A serine set between an aspartate and a leucine is the hallmark of the target, an acyl carrier protein from Nocardia, whose family attaches its acyl-carrying phosphopantetheine arm at that residue. The surrounding surface is mostly helical and mixes acidic side chains with nonpolar ones. A minibinder of 93 residues meets it with its second and third helices. All complexes here are modeled, and the binding outcomes are predictions drawn from them, not measurements.

Target sequence: MLDHLDNELDRAELRAFVADELEFSADEITDTAEFAADLGVDSLSAMELIVVLQKKYRVKLREDELPEVLSLGVLYDLIADKLRAAVR

Starting binder sequence: SNLSEKEKKKILDKVLKEMKKEGKDFIKKKLNDIDEKDVRDKAIAQKIFMKRLIRRLFKDKKLQKKYIRLANKEMNKIYKDMLKLYKKLKAAQ

The predicted pose of the binder on its target:
Amino acid sequence: MLDHLDNELDRAELRAFVADELEFSADEITDTAEFAADLGVDSLSAMELIVVLQKKYRVKLREDELPEVLSLGVLYDLIADKLRAAVR
Amino acid sequence: SNLSEKEKKKILDKVLKEMKKEGKDFIKKKLNDIDEKDVRDKAIAQKIFMKRLIRRLFKDKKLQKKYIRLANKEMNKIYKDMLKLYKKLKAAQ
Repeated sequence: MLDHLDNELDRAELRAFVADELEFSADEITDTAEFAADLGVDSLSAMELIVVLQKKYRVKLREDELPEVLSLGVLYDLIADKLRAAVR
Repeated sequence: SNLSEKEKKKILDKVLKEMKKEGKDFIKKKLNDIDEKDVRDKAIAQKIFMKRLIRRLFKDKKLQKKYIRLANKEMNKIYKDMLKLYKKLKAAQ
């Protein structure tokens, strides 16, 4: 039986992808761990991640839409919202 | 490929040297047509290319991680040097 929501964002997939891109384990990329303050991700690496996420999920993540604090949970919410908007 | 780790490292060092020059040339040639976001975007493109190259050169995941970390350190320095050059040349106009 097939589901369903082809554009539902898989949080575990996002976590694994982000962990690989930032060179952390998936366990280190918790939903609330702040990329800069908690994980030491520099601003260039954070913006590189945004570029590759835009390509992976085929969404536009404008810099003026990004909160100052980035975490997996923030990225999930942003991308999920963009994917829902694209369906409409 | 039958290249040794040392030979692969030499390839990466050569590419890093070429990227350093490419960054300086980009700033000088495009000075009046770019802003700081364009400088950052150039650096991001260089990082993406370097990661792809390293993943192609090394099959061993631990070696990939090692050289990506080393390259990121150098690429971040190249970015900071490009941004510093951009600001210096804009201030001199």

What does N72Q+Y79H do to the starting design? Both positions lie on binder helix 3, where N72 has no steady partner and Y79 rests against target L44. The pair is predicted to weaken binding greatly, and the start remains the running best. The variant cannot be placed reliably on the target. A smaller, more polar ring may cover the leucine poorly, but the two substitutions cannot be judged separately.

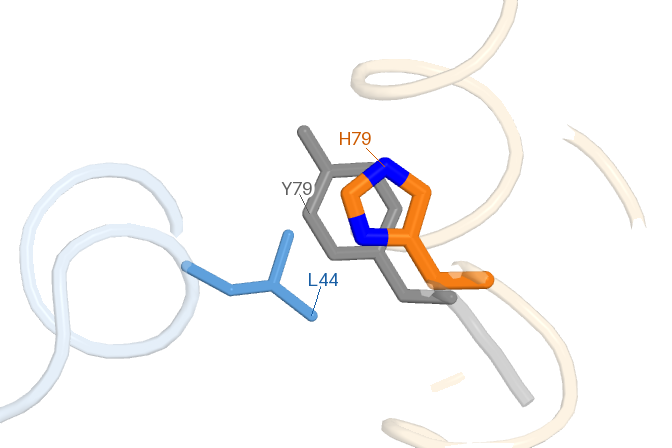
Y79H is shown beside target L44, with the old side chain gray, the new one orange and the target's residues blue. Here and below, any dashes link polar atoms that lie close in one sampled model; only those that persist from model to model count as bonds in the text.

How does R40T+I44L, on helix 2, compare? Binder R40 lies against target M47 and forms a salt bridge with E63, while binder I44 nestles among target L44, M47, E48 and V51. Predicted affinity is lower. No dependable arrangement of the complex emerges, so whether the shorter side chain at 40 or the altered branching at 44 is responsible stays open.

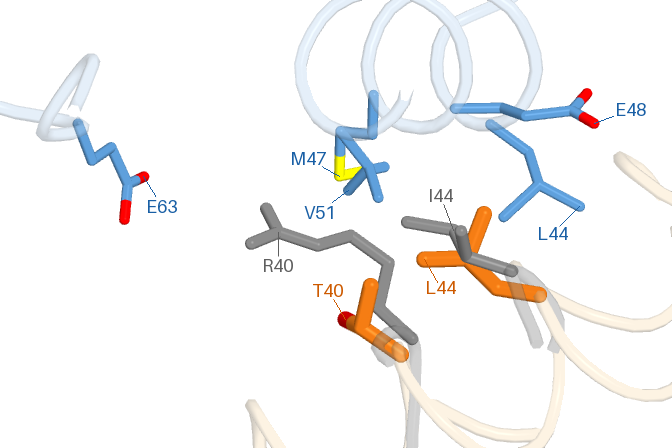
R40T+I44L is shown with target L44, M47, E48, V51 and E63.

What follows from R40K+K47L? Binder R40 meets target M47 and E63, and K47, farther along helix 2, touches target L44, hydrogen bonds to S45 and pairs with E48. The combination is computed to be unfavorable. K40 keeps the salt bridge but leaves M47, and L47 touches L44 and E48 without the lysine's polar bonds. Leaving those bonds unreplaced may be part of the cost.

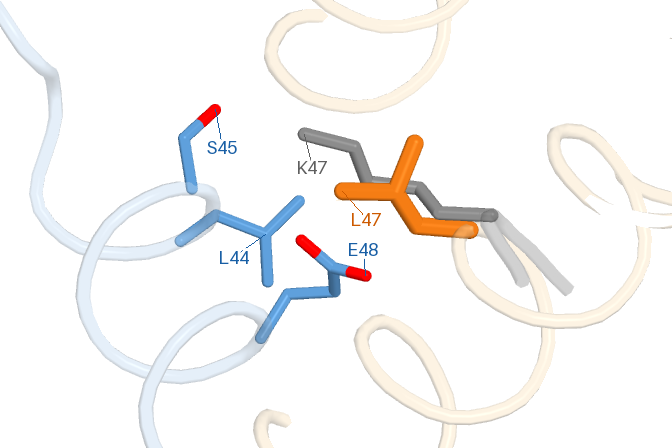
K47L is shown with target L44, S45 and E48.

What about histidine at that position, in K47H+R69S? Besides the lysine that bonds to target S45 and E48, this replaces R69 on helix 3, which hydrogen bonds to the backbone of target E23. The design is expected to reduce affinity. H47 offers E48 a hydrogen bond in place of a salt bridge, S69 finds no lasting partner, and binder R55 loses its bridges to target D20 and E21. Poorer charge pairing with this acidic surface is a plausible cause.

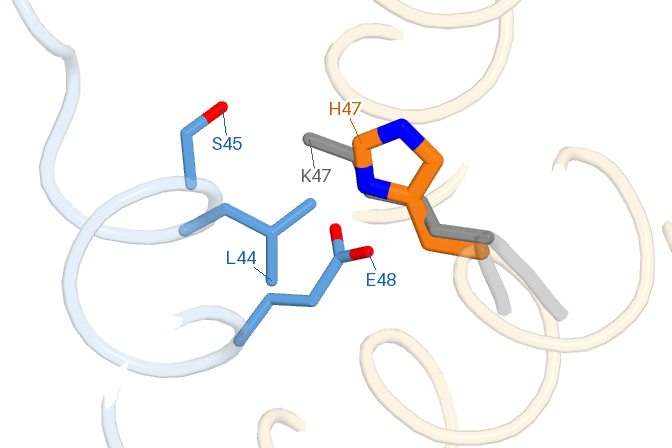
K47H appears alongside target L44, S45 and E48.

How does helix 3 respond to R69K+N76F? Binder R69 hydrogen bonds to the backbone of target E23, and binder N76 to target D42. Predicted affinity is higher, and both substitutions enter the running best. K69 now leans on E23, while F76 lies across target D42 and L44. The ring may bury enough surface to outweigh the lost hydrogen bonds, although its share of the gain is not isolated.

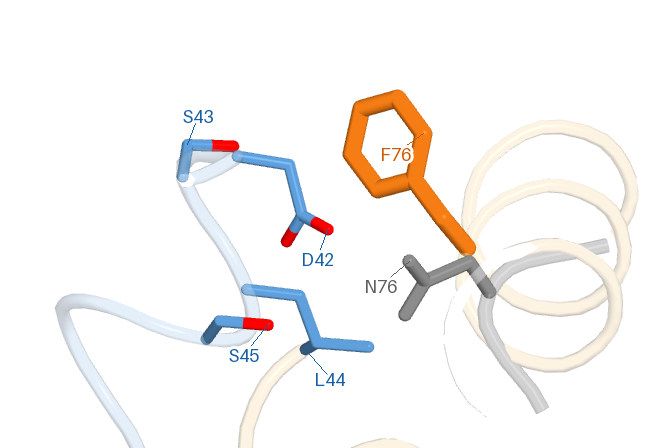
N76F is shown with target D42, S43, L44 and S45.

What happens with I48Y+K51N on helix 2? Binder I48 sits against target E48, and binder K51 forms salt bridges with target E21 and E48. The pair is computed to be strongly unfavorable, and the binder's placement becomes uncertain. Asparagine is short and uncharged, so it probably cannot link the glutamates, and the bulky tyrosine may add crowding.

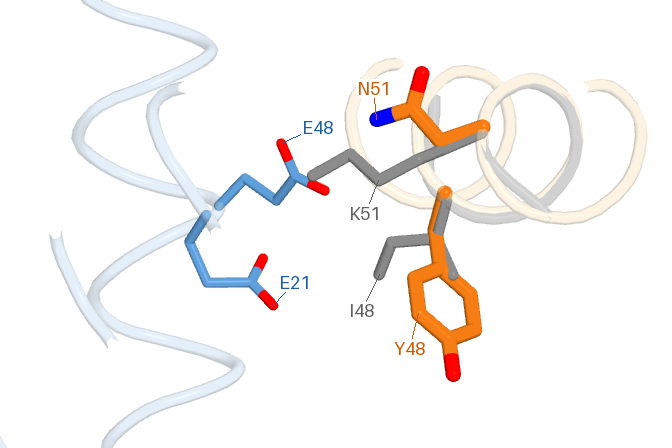
I48Y+K51N is laid onto the earlier design's pose, beside target E21 and E48.

Where does N72I+F76Q lead? Binder N72 only grazes target D42, whereas F76 covers both D42 and L44. These substitutions are predicted to weaken binding. I72 makes just faint contacts, and Q76 stays against D42 while hydrogen bonding to target S43 and the backbone of L44. The new bonds may not repay the loss of the ring, since polar groups must give up water to form them.

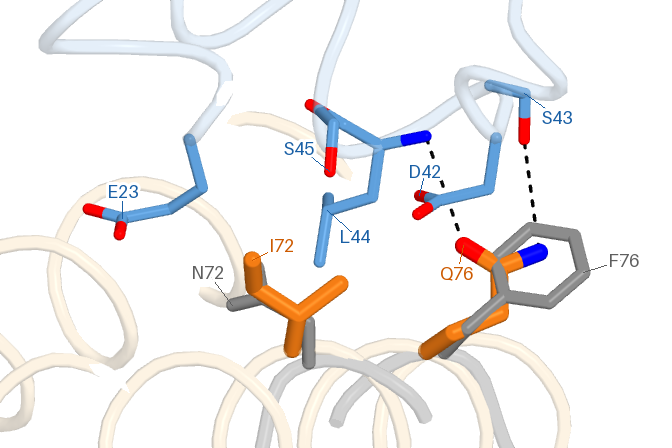
N72I+F76Q is shown among target E23, D42, S43, L44 and S45.

What is the effect of N72Y+Y79F? Binder N72 is at the fringe of target D42, and Y79 contacts target L44. Predicted affinity is much lower, with no trustworthy model of the bound state. The added ring at 72 might not fit, or the hydroxyl at 79 might matter, but there are no contacts to decide between these ideas.

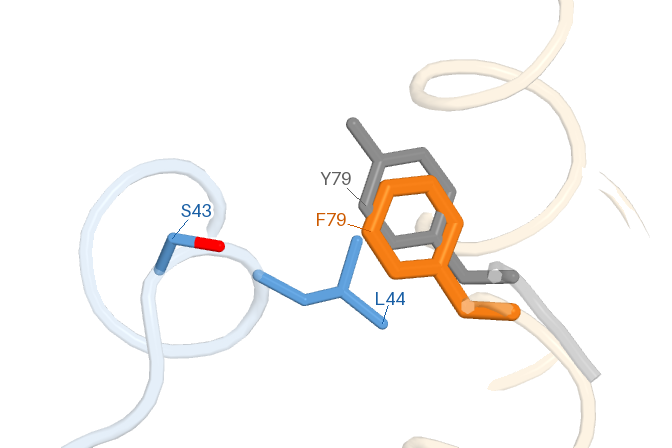
Y79F is drawn next to target S43 and L44.

How does K65H fare by itself? Binder K65, on helix 3, makes only glancing contact with target E23. The substitution is expected to enhance affinity and joins R69K+N76F in the running best. H65 settles against E23 and hydrogen bonds to it. A compact ring probably holds its polar group in place more readily than a long, flexible lysine does.

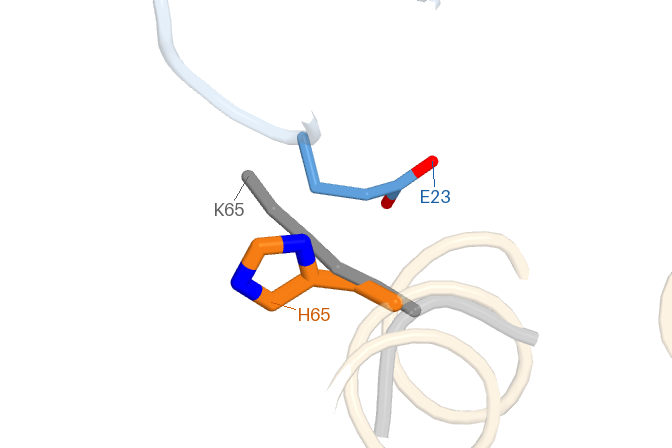
K65H is shown with target E23.

What comes of I68V+N72R? On helix 3, I68 touches target E23, and N72 hardly reaches target D42. The design is computed to be unfavorable. V68 keeps its contact, but R72 only brushes target L22, E23, D42 and S45. Meanwhile binder K47 loses its close fit with target L44 and S45, and H65 its hydrogen bond to E23. The arginine may be disturbing its neighbors without gaining a firm hold.

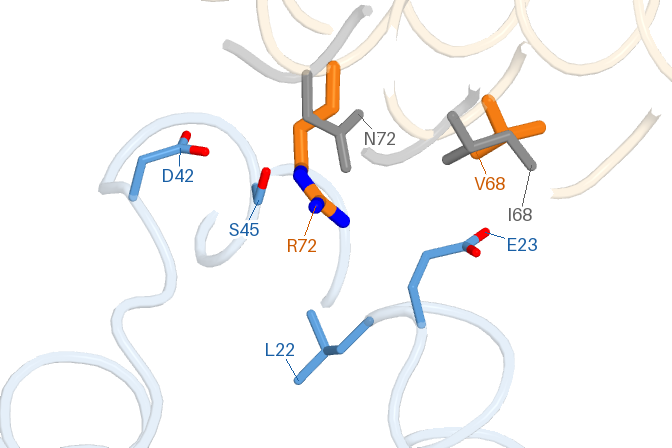
I68V+N72R is shown with target L22, E23, D42 and S45.

What does a negative charge do, in F76D? The binder's phenylalanine lies over target D42 and L44. This substitution is predicted to weaken binding sharply, and the complex has no well-defined geometry. Aspartate removes the nonpolar ring and would put a carboxylate beside that of D42, so lost burial and charge repulsion are both likely.

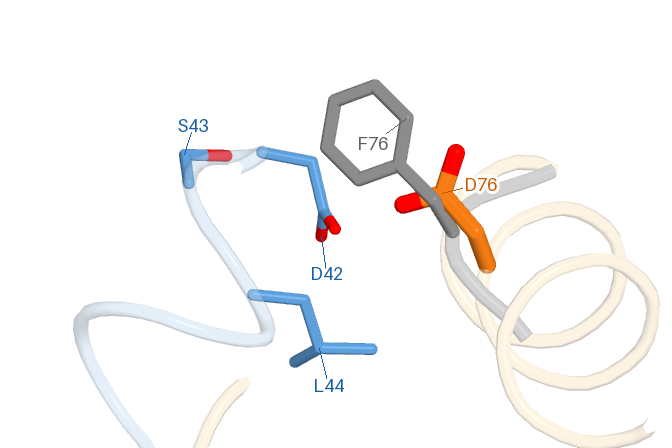
F76D appears with target D42, S43 and L44.

How does N72R behave when I68 is left in place? The binder's asparagine again has just a passing contact with target D42. Predicted affinity is lower. R72 still only skims the target, and binder K47 again loosens against target L44 and S45. The arginine is thus enough to cause that shift, perhaps because two long, positive side chains compete for the same patch.

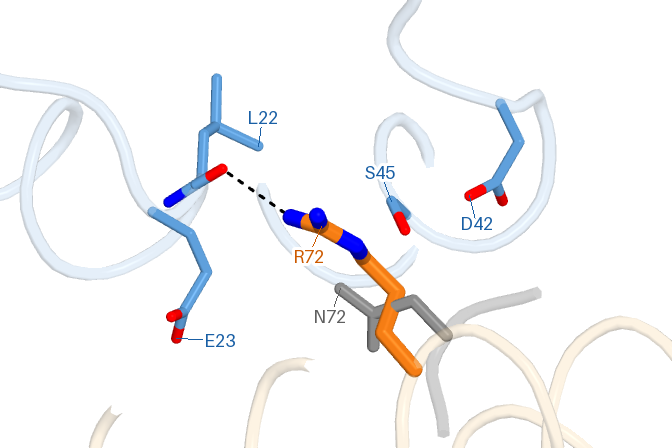
N72R is shown near target L22, E23, D42 and S45.

What results from K47L+N72R? In the running best, K47 lies along target L44, S45 and E48, bonding to the latter two, while N72 scarcely meets D42. The pair is predicted to strengthen binding, and both substitutions are carried forward. L47 simply rests on E48. R72 now forms salt bridges with target E23 and E48 and hydrogen bonds to S45 and the backbone of E21, though some contacts fade elsewhere, including that of binder F76 with target L44.

This design differs from the preceding one only at position 47, so the value of the arginine depends on that residue. Removing the lysine apparently lets R72 take over its polar partners and engage others as well.

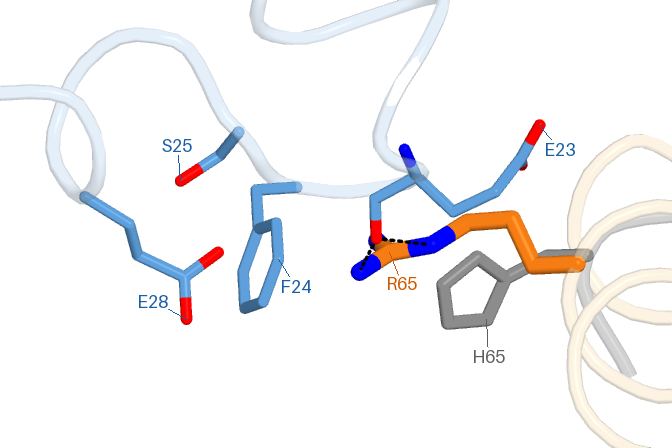

Hold on to the order of events, however.One design, H65R+Y79V, comes just before K47L+N72R and is compared with the earlier running best, K65H+R69K+N76F. How does it fare? Binder H65 hydrogen bonds to target E23, and Y79 leans on target L44. It is expected to reduce affinity greatly, and neither substitution is kept. No reliable complex is available, but arginine may lack the histidine's compact fit, and valine may be too short to cover the leucine. It is K47L+N72R that sets the running best for what follows.



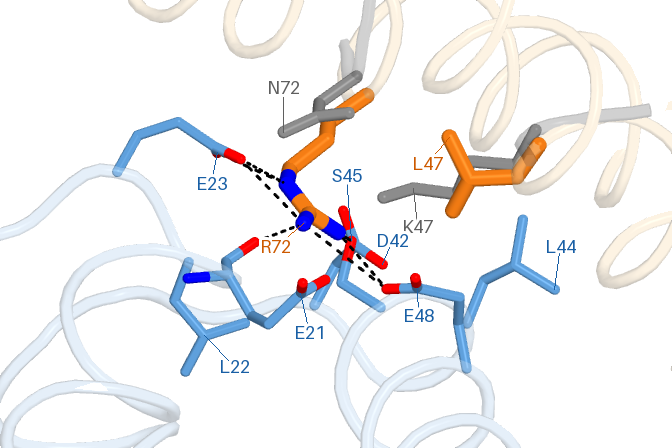
K47L+N72R is shown with target E21, L22, E23, D42, L44, S45 and E48.

What does A43S+I68V do? Binder A43, on helix 2, touches target L44, and I68 touches target E23. Predicted affinity is about the same, and the running best stands. S43 and V68 keep those partners, which suggests that both positions tolerate a modest change in size or polarity.

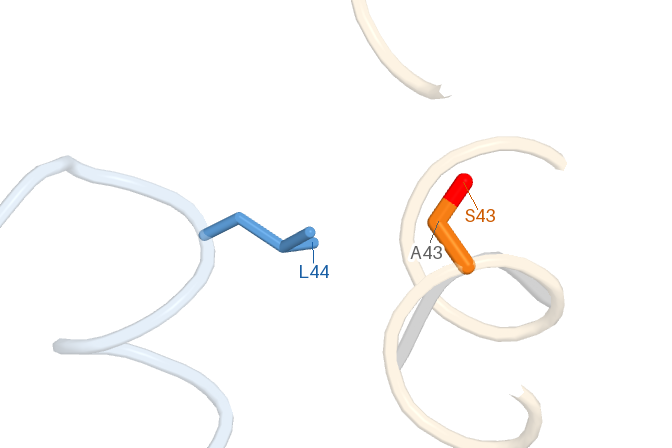
A43S is drawn beside target L44.

How does L47R turn out? The binder's leucine sits against target E48. The substitution is computed to be highly unfavorable. R47 gains a salt bridge with E48 and a hydrogen bond to target S45, yet binder R72 fits less closely against target E23, K51 less closely against E48, and H65 loses a hydrogen bond to target D20. As with lysine, a positive side chain at 47 probably competes with R72, however good its own contacts look.

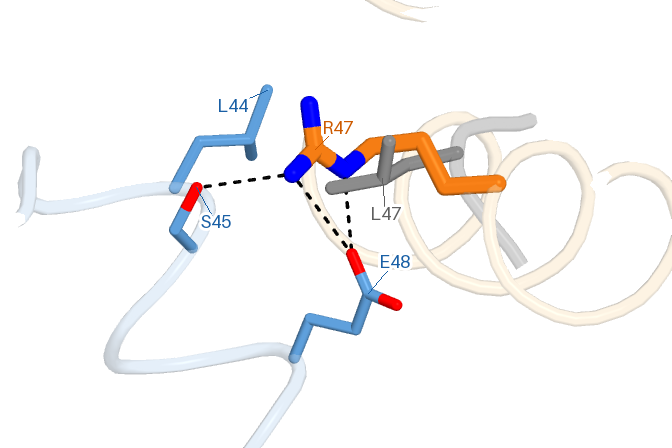
L47R is shown with target L44, S45 and E48.

What is the outcome of R72K+F76E? Binder R72 ties together target E21, E23, S45 and E48, and F76 lies on target D42. Predicted affinity is far lower. K72 retains the links to E21 and E23 but not those to S45 and E48, and E76 brings its negative charge close to D42. Repulsion and the loss of arginine's broad hydrogen-bonding group could each contribute.

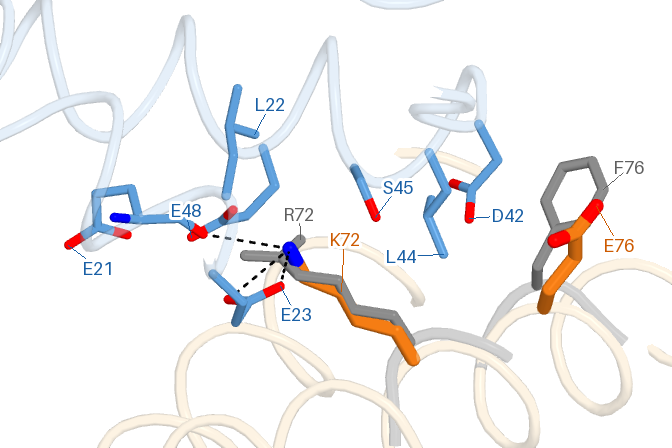
R72K+F76E appears among target E21, L22, E23, D42, L44, S45 and E48.

What about A43F+R72S? Binder A43 presents a small side chain to target L44, while R72 bridges target E23 and E48. The pair is predicted to weaken binding severely, leaving the binder's position unresolved. Serine is presumably too short to replace the arginine's network, and phenylalanine may overfill the space beside L44.

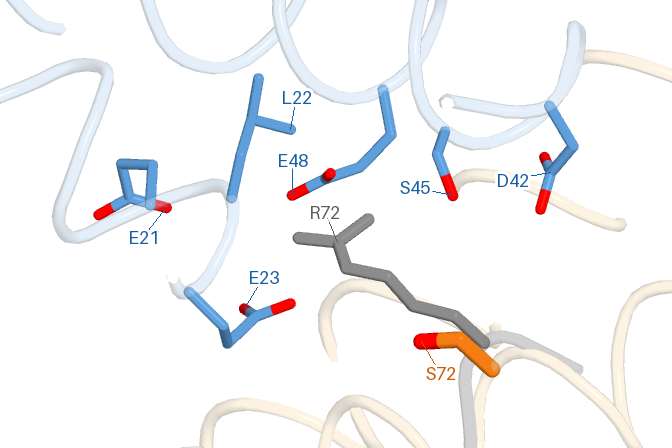
R72S is laid onto the earlier design's pose, with target E21, L22, E23, D42, S45 and E48.

What does R40T do on its own? Binder R40 contacts target M47 and pairs with E63. Predicted affinity is essentially unchanged, so R40 stays. T40 keeps the contact with M47 without the salt bridge, while binder L47 reaches target L44 and Y79 reaches M47. The bridge seems dispensable here. That points toward I44L as the liability in R40T+I44L, although that pair is built on a different background.

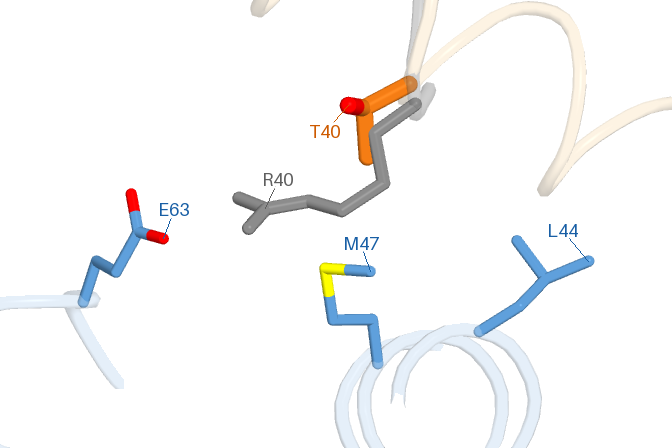
R40T is shown with target L44, M47 and E63.

The best design overall carries K47L+K65H+R69K+N72R+N76F. Its predicted affinity is far higher than that of the start, and its interface is modeled with confidence.

Final binder sequence: SNLSEKEKKKILDKVLKEMKKEGKDFIKKKLNDIDEKDVRDKAIAQLIFMKRLIRRLFKDKKLQHKYIKLARKEMFKIYKDMLKLYKKLKAAQ

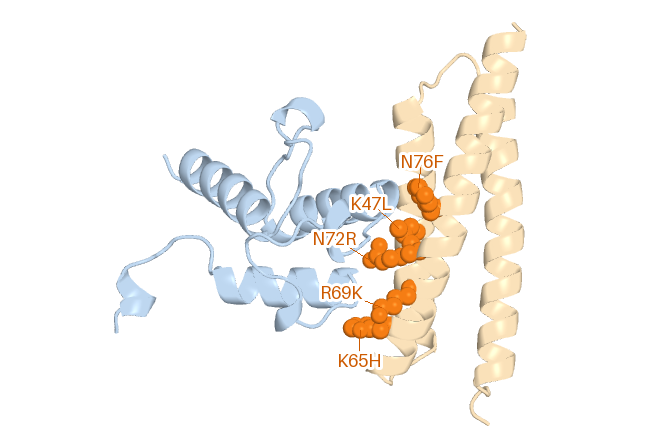
The whole final complex shows the target in pale blue and the binder in pale orange, with side chains that differ from the start as orange spheres.

The predictions favor a binder that meets this target's acidic surface with well-spaced positive charges. Arginine at binder position 72 links target E21, E23, S45 and E48 when position 47 holds an uncharged leucine. Binder K51 pairs with target E21 and E48, R55 with E21, and K61 with D20. Histidine is preferred to lysine at 65, where it joins binder I68 and K69 around target E23.

Around these charges, the favored design supplies nonpolar surface: binder I44 against target M47 and V51, F76 over target D42, and Y79 and a small residue at 43 against target L44. Positions 40, 43 and 68 appear to allow some variation. The predictions argue against a positive side chain at 47 alongside R72, and against an acidic one at 76. Designs that replace Y79, R72, or I48 and K51 together also have much lower predicted affinity, though that evidence comes only from paired substitutions.